Interviewer: The target is bacterial S-adenosylmethionine decarboxylase proenzyme.

Target sequence: MKALGRQLVVELWGCERNLNEPEEIRRALQEAVDRANATGLDIQVHTFNPHGVSGVAVIAESHISLHTWPELEYVALDVFTCGDKAIPEAAVEVFRELFRPQRVEVLEIKRGIQL

Starting nanobody: EVQLVESGGGLVQPGGSLRLSCAASGFTSDDTSAYWVRQAPGKGLEWVATINDDGDNTYYVDSVKGRFTISRDNAKKSLYLQMNSLRAEDTAVYYCARYDYDDDSDGYIRPYQYYRGQGTLVTVSS

Predicted structure:
Amino acid sequence: MKALGRQLVVELWGCERNLNEPEEIRRALQEAVDRANATGLDIQVHTFNPHGVSGVAVIAESHISLHTWPELEYVALDVFTCGDKAIPEAAVEVFRELFRPQRVEVLEIKRGIQL
Amino acid sequence: EVQLVESGGGLVQPGGSLRLSCAASGFTSDDTSAYWVRQAPGKGLEWVATINDDGDNTYYVDSVKGRFTISRDNAKKSLYLQMNSLRAEDTAVYYCARYDYDDDSDGYIRPYQYYRGQGTLVTVSS
Repeated sequence: MKALGRQLVVELWGCERNLNEPEEIRRALQEAVDRANATGLDIQVHTFNPHGVSGVAVIAESHISLHTWPELEYVALDVFTCGDKAIPEAAVEVFRELFRPQRVEVLEIKRGIQL
Repeated sequence: EVQLVESGGGLVQPGGSLRLSCAASGFTSDDTSAYWVRQAPGKGLEWVATINDDGDNTYYVDSVKGRFTISRDNAKKSLYLQMNSLRAEDTAVYYCARYDYDDDSDGYIRPYQYYRGQGTLVTVSS
């Protein structure tokens, strides 16, 4: 069954580091775009009080986005890619390296299924 | 039972070569993107190489480009890492990794699990 894109919805629990480090998260978003074989268009990172980071990378046909809860040691991550050459799993691995979670759960959603 | 089993590690002199193998068994899906990662003594995990499901796209960390080649044989459920021109900084435990689906339903929303083997030690030393 052919789909237009693959979206990995990712839960990172028990994260050890970098959840409140906007510059590290911005660099990781660029690295994730590169390793997923995607074309990056823009990266935006926003910090919150007293802590927490939201980040998004807009890529040619999709996006990578995340939100961190340092107080819960938790990150919500979305990796949505289109096209046969993209490797969204590689983007997930960038964040596994950055945050060092104790537990990762991934749900794959196939988007744009043509019946 | 899902298993990833690495082999082919050992002691080798600088400039030498090794070929690592990873045998996969018990997986629900036939083929997904696969990876080699490594952990040097006292360091964190470092991504080394990625190969897509069909094997026609490969990616490498800059420090190994031109020296290492990732490949796969989907008929044999095997992943390989050819390591040439080895250097002391390549000393690490090497792991293969991939994802698989939790079941073989044809659903459009499915759990997608990460698996990593136990690793094989590569030591590059005079």

Designer: Every structure and binding verdict here is computed, not measured.

Interviewer: The first round is Asn57→Val in the binder's CDR2, where asparagine only grazes target Lys85. Is the variant predicted to bind better?

Designer: Yes, far better, and it becomes the incumbent. Valine nestles against target Asn37, Lys85 and Ile87, while binder Asp54 gains a salt bridge to that lysine. A compact hydrophobic group probably suits this patch.

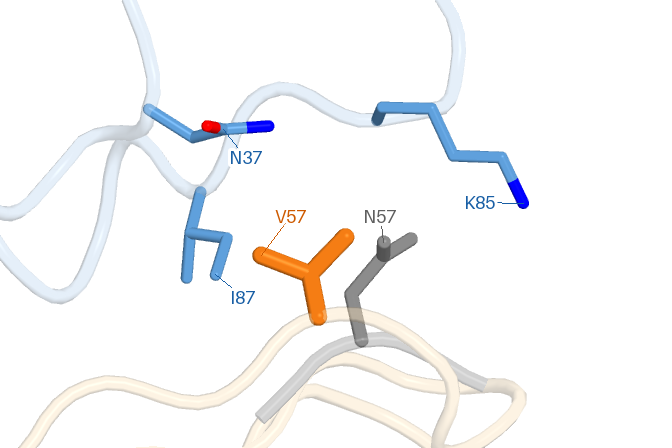
Asn57→Val, with the old side chain gray, the new orange, and target Asn37, Lys85 and Ile87 blue. Here and below, any dashes link polar atoms that lie close in one sampled model; the text goes by what most predictions agree on, which may be fewer bonds.

Interviewer: CDR2's Thr50 rests on target Ile87. Is Thr50→Ile better, worse or equivalent?

Designer: Predicted equivalent, so threonine stays. Isoleucine also reaches target Arg35 and Ala90, but binder Tyr59 loses hydrogen bonds to target Asp34 and Asn37, perhaps cancelling the gain.

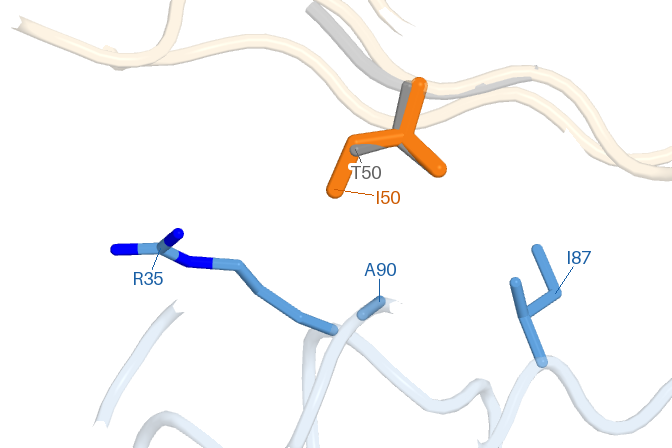
Thr50→Ile beside target Arg35, Ile87 and Ala90.

Interviewer: CDR3's Ile109 touches the target's Leu107 and Ile109. Does Ile109→Asn undermine the incumbent?

Designer: Yes, predicted binding weakens. Asparagine keeps those neighbours, but binder Pro111 slips off target Leu107. An amide probably suits this greasy surface poorly.

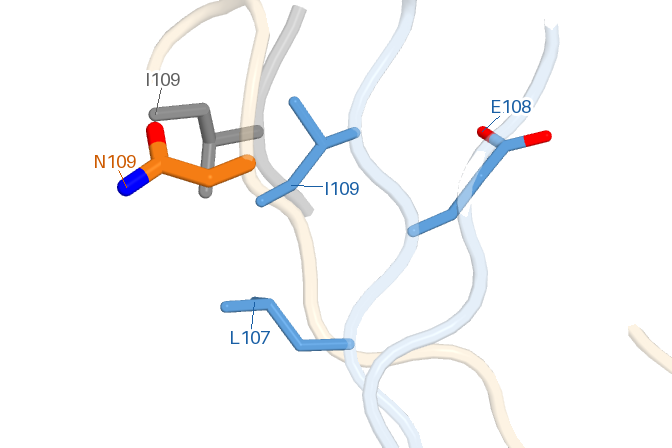
Ile109→Asn beside target Leu107, Glu108 and Ile109.

Interviewer: Rate Pro111→Leu with Tyr112→Leu in CDR3. Proline touches target Leu107. Tyrosine hydrogen-bonds to target Arg6 and Glu89 and contacts Leu8, Val106 and Glu108.

Designer: Beneficial, the predictions say, and both carry forward. Binder Leu111 hardly engages, while Leu112 keeps a backbone bond to target Val106 and packing against Leu8 and Glu89. Binder Tyr101 now bonds to that glutamate, possibly replacing the lost hydroxyl. Neither mutation can be credited alone.

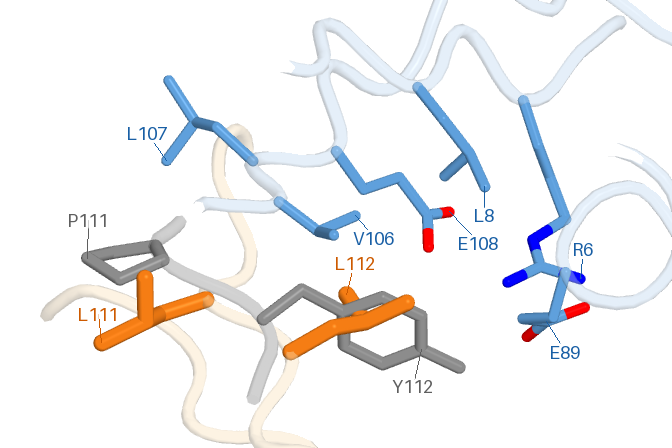
Pro111→Leu and Tyr112→Leu beside target Arg6, Leu8, Glu89 and Val106 through Glu108.

Interviewer: CDR3's Asp103 brushes target Lys110. Would binding suffer with Asp103→Trp?

Designer: Yes, it is expected to. Tryptophan finds no stable partner, and binder Tyr101 loses its bond to target Glu89. Negative charge near the lysine may matter.

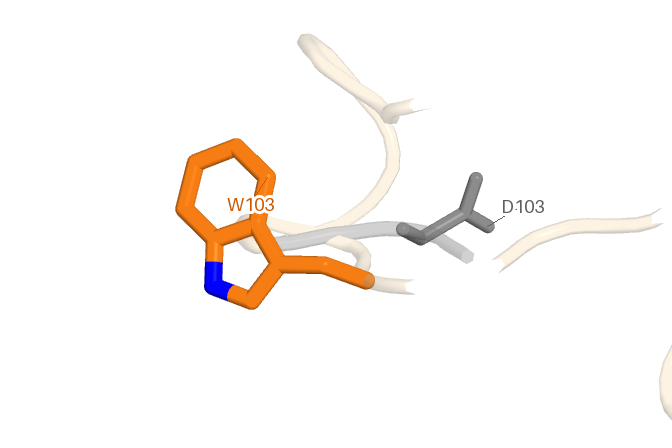
Asp103→Trp, with the old binder overlaid on the new pose and no target residue near enough to draw.

Interviewer: Binder Val57 sits against target Asn37, Lys85 and Ile87. Does Val57→Gln improve affinity?

Designer: No, predicted affinity drops. Glutamine retains only the lysine contact, and binder Asp54 loses its salt bridge. It seems too long and polar here.

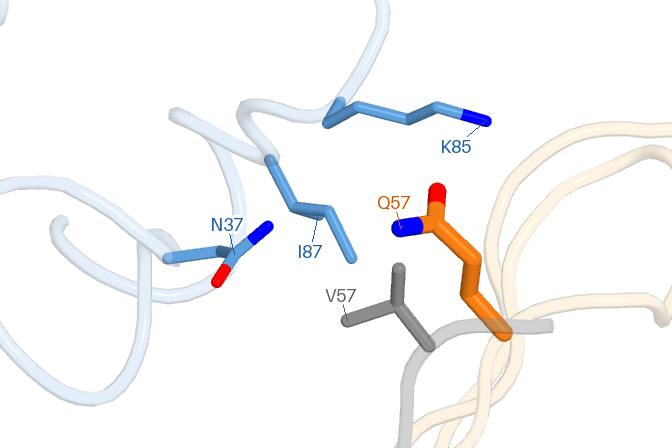
Val57→Gln beside target Asn37, Lys85 and Ile87.

Interviewer: In CDR3, Tyr99 touches target Glu89 and hydrogen-bonds to Glu93 and Arg96. Binder Tyr108 touches target Ile113 and pairs backbones with Lys110. Is Tyr99→Arg with Tyr108→His predicted better?

Designer: No, far worse. Histidine preserves its position's contacts. Arginine forms a salt bridge with target Glu93 but sits near Arg96, so repulsion may contribute, though this round cannot separate the mutations.

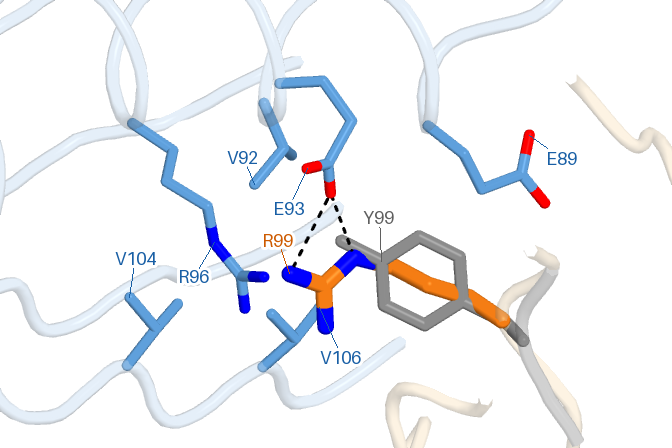
Tyr99→Arg among target residues including Glu89, Glu93 and Arg96.

Interviewer: Evaluate Val57→Leu with Tyr99→Phe. The valine contacts target Asn37, Lys85 and Ile87, and the tyrosine bonds to target Glu93 and Arg96.

Designer: A far worse binder, by prediction. Leucine touches only target Lys85, and phenylalanine only Glu89. Both a poorer fit and the missing hydroxyl could be responsible.

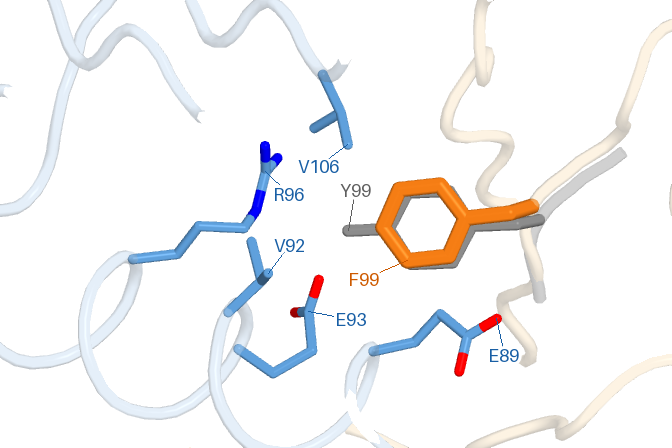
Tyr99→Phe among target residues including Glu89, Glu93 and Arg96.

Interviewer: CDR1's Tyr35 lies against target Glu89, Ala90 and Glu93, bonding to the alanine's backbone. Does Tyr35→Thr undermine the incumbent?

Designer: No, modelled binding improves, and the mutation is kept. Threonine makes no lasting contact, but binder Tyr99 gains packing against target Glu93, and binder Asp56 against target Lys85. Removing bulk may let other residues settle closer.

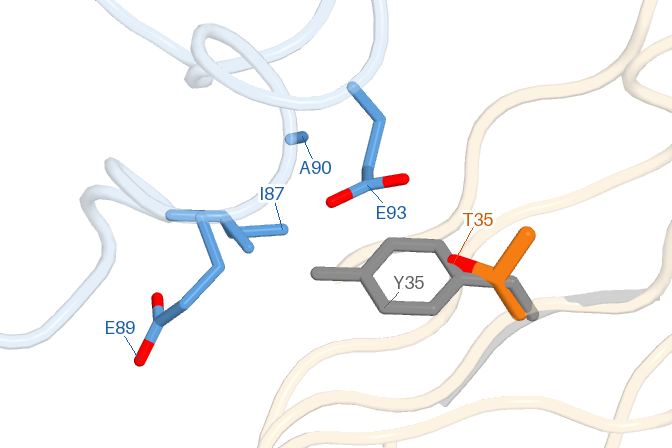
Tyr35→Thr with target Ile87, Glu89, Ala90 and Glu93.

Interviewer: Rate Ser33→Arg with Tyr99→Trp. CDR1's Ser33 skims target Ile87 and Glu89, while the tyrosine links target Glu93 and Arg96.

Designer: Most likely harmful, as modelled. Arginine gains a salt bridge to target Glu89, and tryptophan reaches target Val92 and Val106. However, the bond to target Arg96 disappears, and binder Tyr59 loses its hydrogen bonds. Those losses may outweigh the gains.

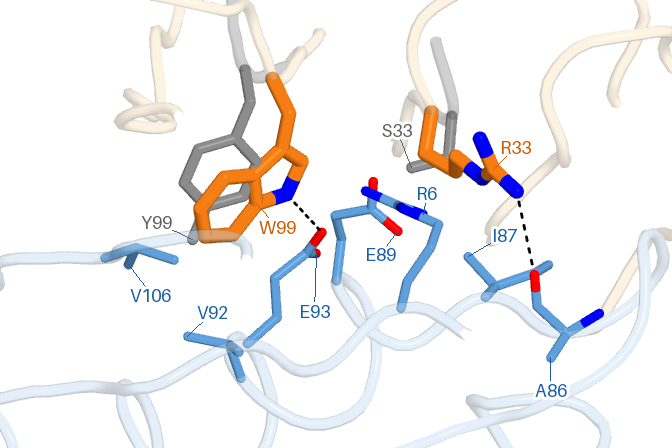
Ser33→Arg and Tyr99→Trp among target residues including Glu89, Val92, Glu93 and Val106.

Interviewer: Binder Leu111 grazes target Val106 and Leu107, and binder Leu112 contacts target Leu8, Glu89 and Val106. Would binding suffer with Leu111→Pro and Leu112→Ile?

Designer: Yes, predicted binding suffers greatly. Proline regains packing against target Leu107, while isoleucine trades target Leu8 and Glu89 for Glu108. Leucine's shape at 112 may fit better, but its effect is not isolated.

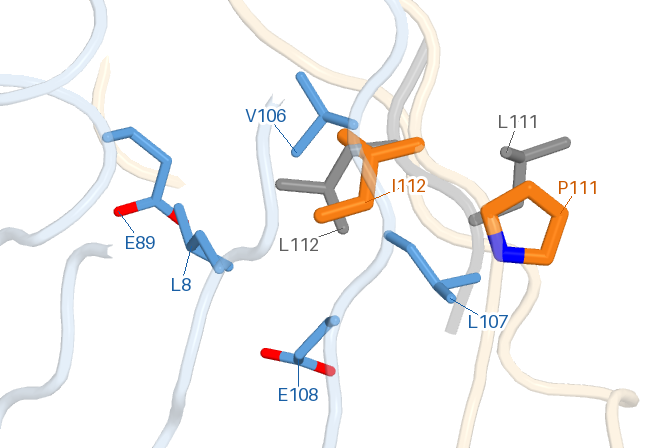
Leu111→Pro and Leu112→Ile beside target Leu8, Glu89 and Val106 through Glu108.

Interviewer: Binder Ser33 only skims target Ile87 and Glu89. Does Ser33→Asn improve affinity?

Designer: No, computed affinity falls. Asparagine packs against both and bonds to the glutamate, yet binder Tyr59 loses its bonds to target Asp34 and Asn37. The round with arginine here shows the same loss, suggesting that larger residues shift CDR2's seating.

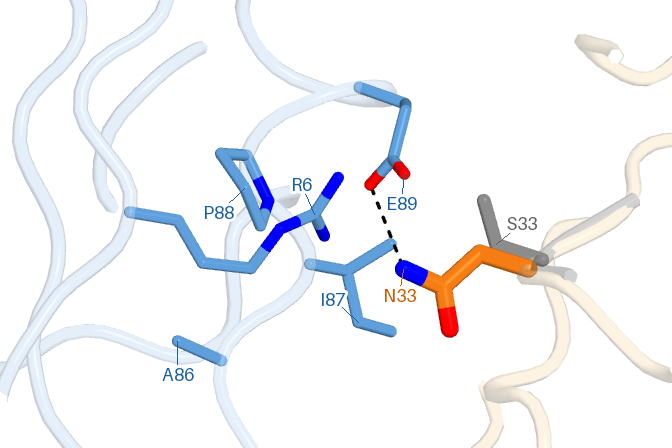
Ser33→Asn among target residues including Ile87 and Glu89.

Interviewer: CDR1's Ala34 has no persistent target contact. Is Ala34→Ser predicted to bind better?

Designer: No, worse. Serine has none either, and binder Gly107 loses its backbone bond to target Lys110. The local contacts do not explain why.

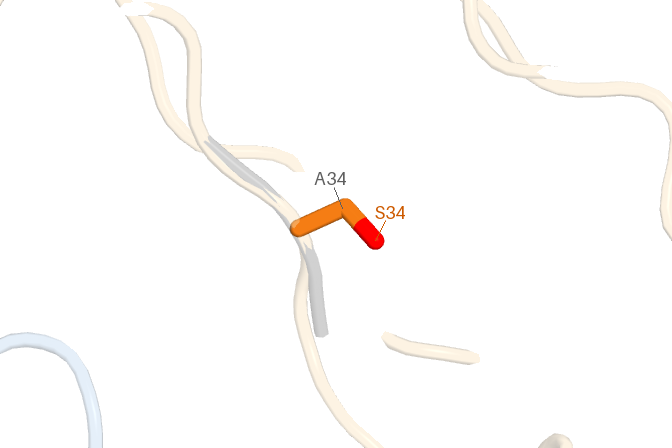
Ala34→Ser, with no target residue near enough to draw.

Interviewer: CDR3's Tyr114 leans on target Glu93 and Arg96. Is Tyr114→Trp better, worse or equivalent?

Designer: Predicted worse. Tryptophan keeps both contacts, but binder Tyr99 loses packing against that glutamate, and binder Gly107 its bond to target Lys110. The larger ring may disturb the fit.

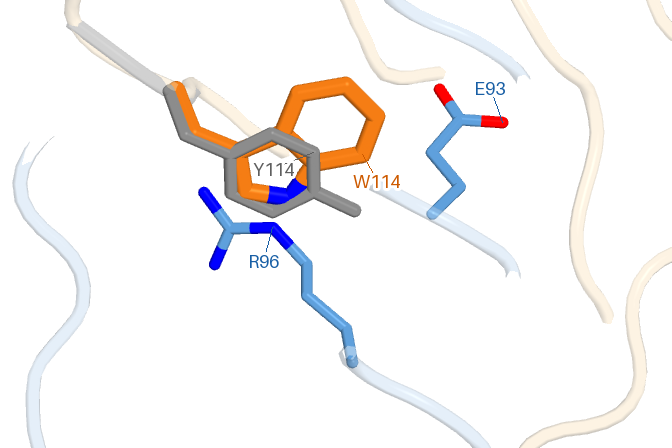
Tyr114→Trp beside target Glu93 and Arg96.

Interviewer: CDR3's Tyr101 bonds to target Arg6 and Glu89. Binder Arg110 forms a salt bridge with target Glu108, near the positive Arg6 and Lys110. Does Tyr101→Leu with Arg110→Tyr undermine the incumbent?

Designer: Yes, in the predictions it does. Leucine merely brushes target Glu108. The new tyrosine keeps the backbone bond to that glutamate and touches target Lys110. Losing the salt bridge and side-chain hydrogen bonds probably outweighs any relief from repulsion.

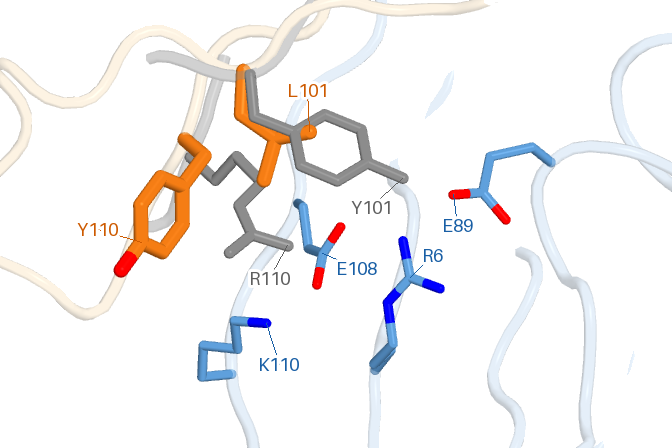
Tyr101→Leu and Arg110→Tyr beside target Arg6, Glu89, Glu108 and Lys110.

Interviewer: Rate Tyr114→Asn, which replaces the ring resting on target Glu93 and Arg96.

Designer: Harmful, by prediction. Asparagine scarcely reaches either, and binder Tyr99 and Tyr101 lose hydrogen bonds. With tryptophan also worse, tyrosine's size appears well matched.

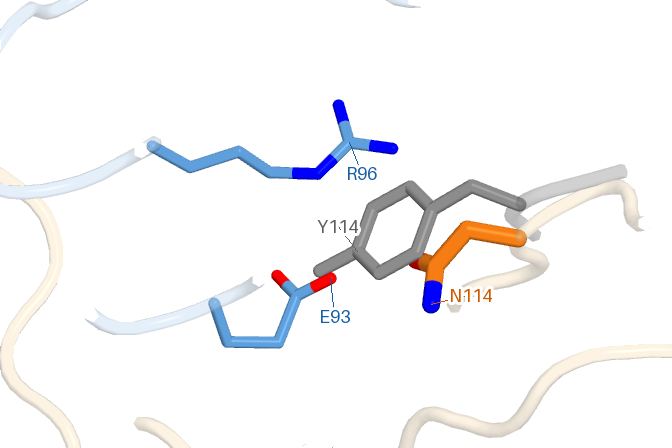
Tyr114→Asn beside target Glu93 and Arg96.

Interviewer: Which design comes out best?

Designer: The one carrying Tyr35→Thr, Asn57→Val, Pro111→Leu and Tyr112→Leu. It is predicted to bind far better than the start, with a confidently modelled interface.

Final sequence: EVQLVESGGGLVQPGGSLRLSCAASGFTSDDTSATWVRQAPGKGLEWVATINDDGDVTYYVDSVKGRFTISRDNAKKSLYLQMNSLRAEDTAVYYCARYDYDDDSDGYIRLLQYYRGQGTLVTVSS

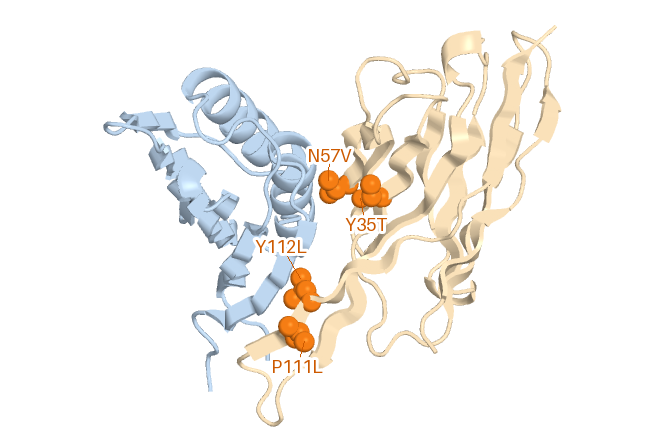
The final complex, target pale blue and binder pale orange, with changed side chains as orange spheres.

Interviewer: What does this target want from a binder?

Designer: In CDR2, the predictions favor compact, hydrophobic Val57 against target Asn37, Lys85 and Ile87, acidic residues at 54 and 56 beside that lysine, and Tyr59 bonding to target Asp34 and Asn37.

In CDR3, they favor backbone pairing along the target strand from Val106 to Lys110, supported by the binder's hydrophobic Ile109 and Leu112 and charged Asp103 and Arg110. Binder tyrosines at 99, 101 and 114 engage the target's charged helix around Glu89, Glu93 and Arg96.

They disfavor bulk at binder positions 33 and 35, amides at 57 and 109, and replacing those tyrosines. A mutation's extra contacts are worth weighing against whatever the rest of the interface loses.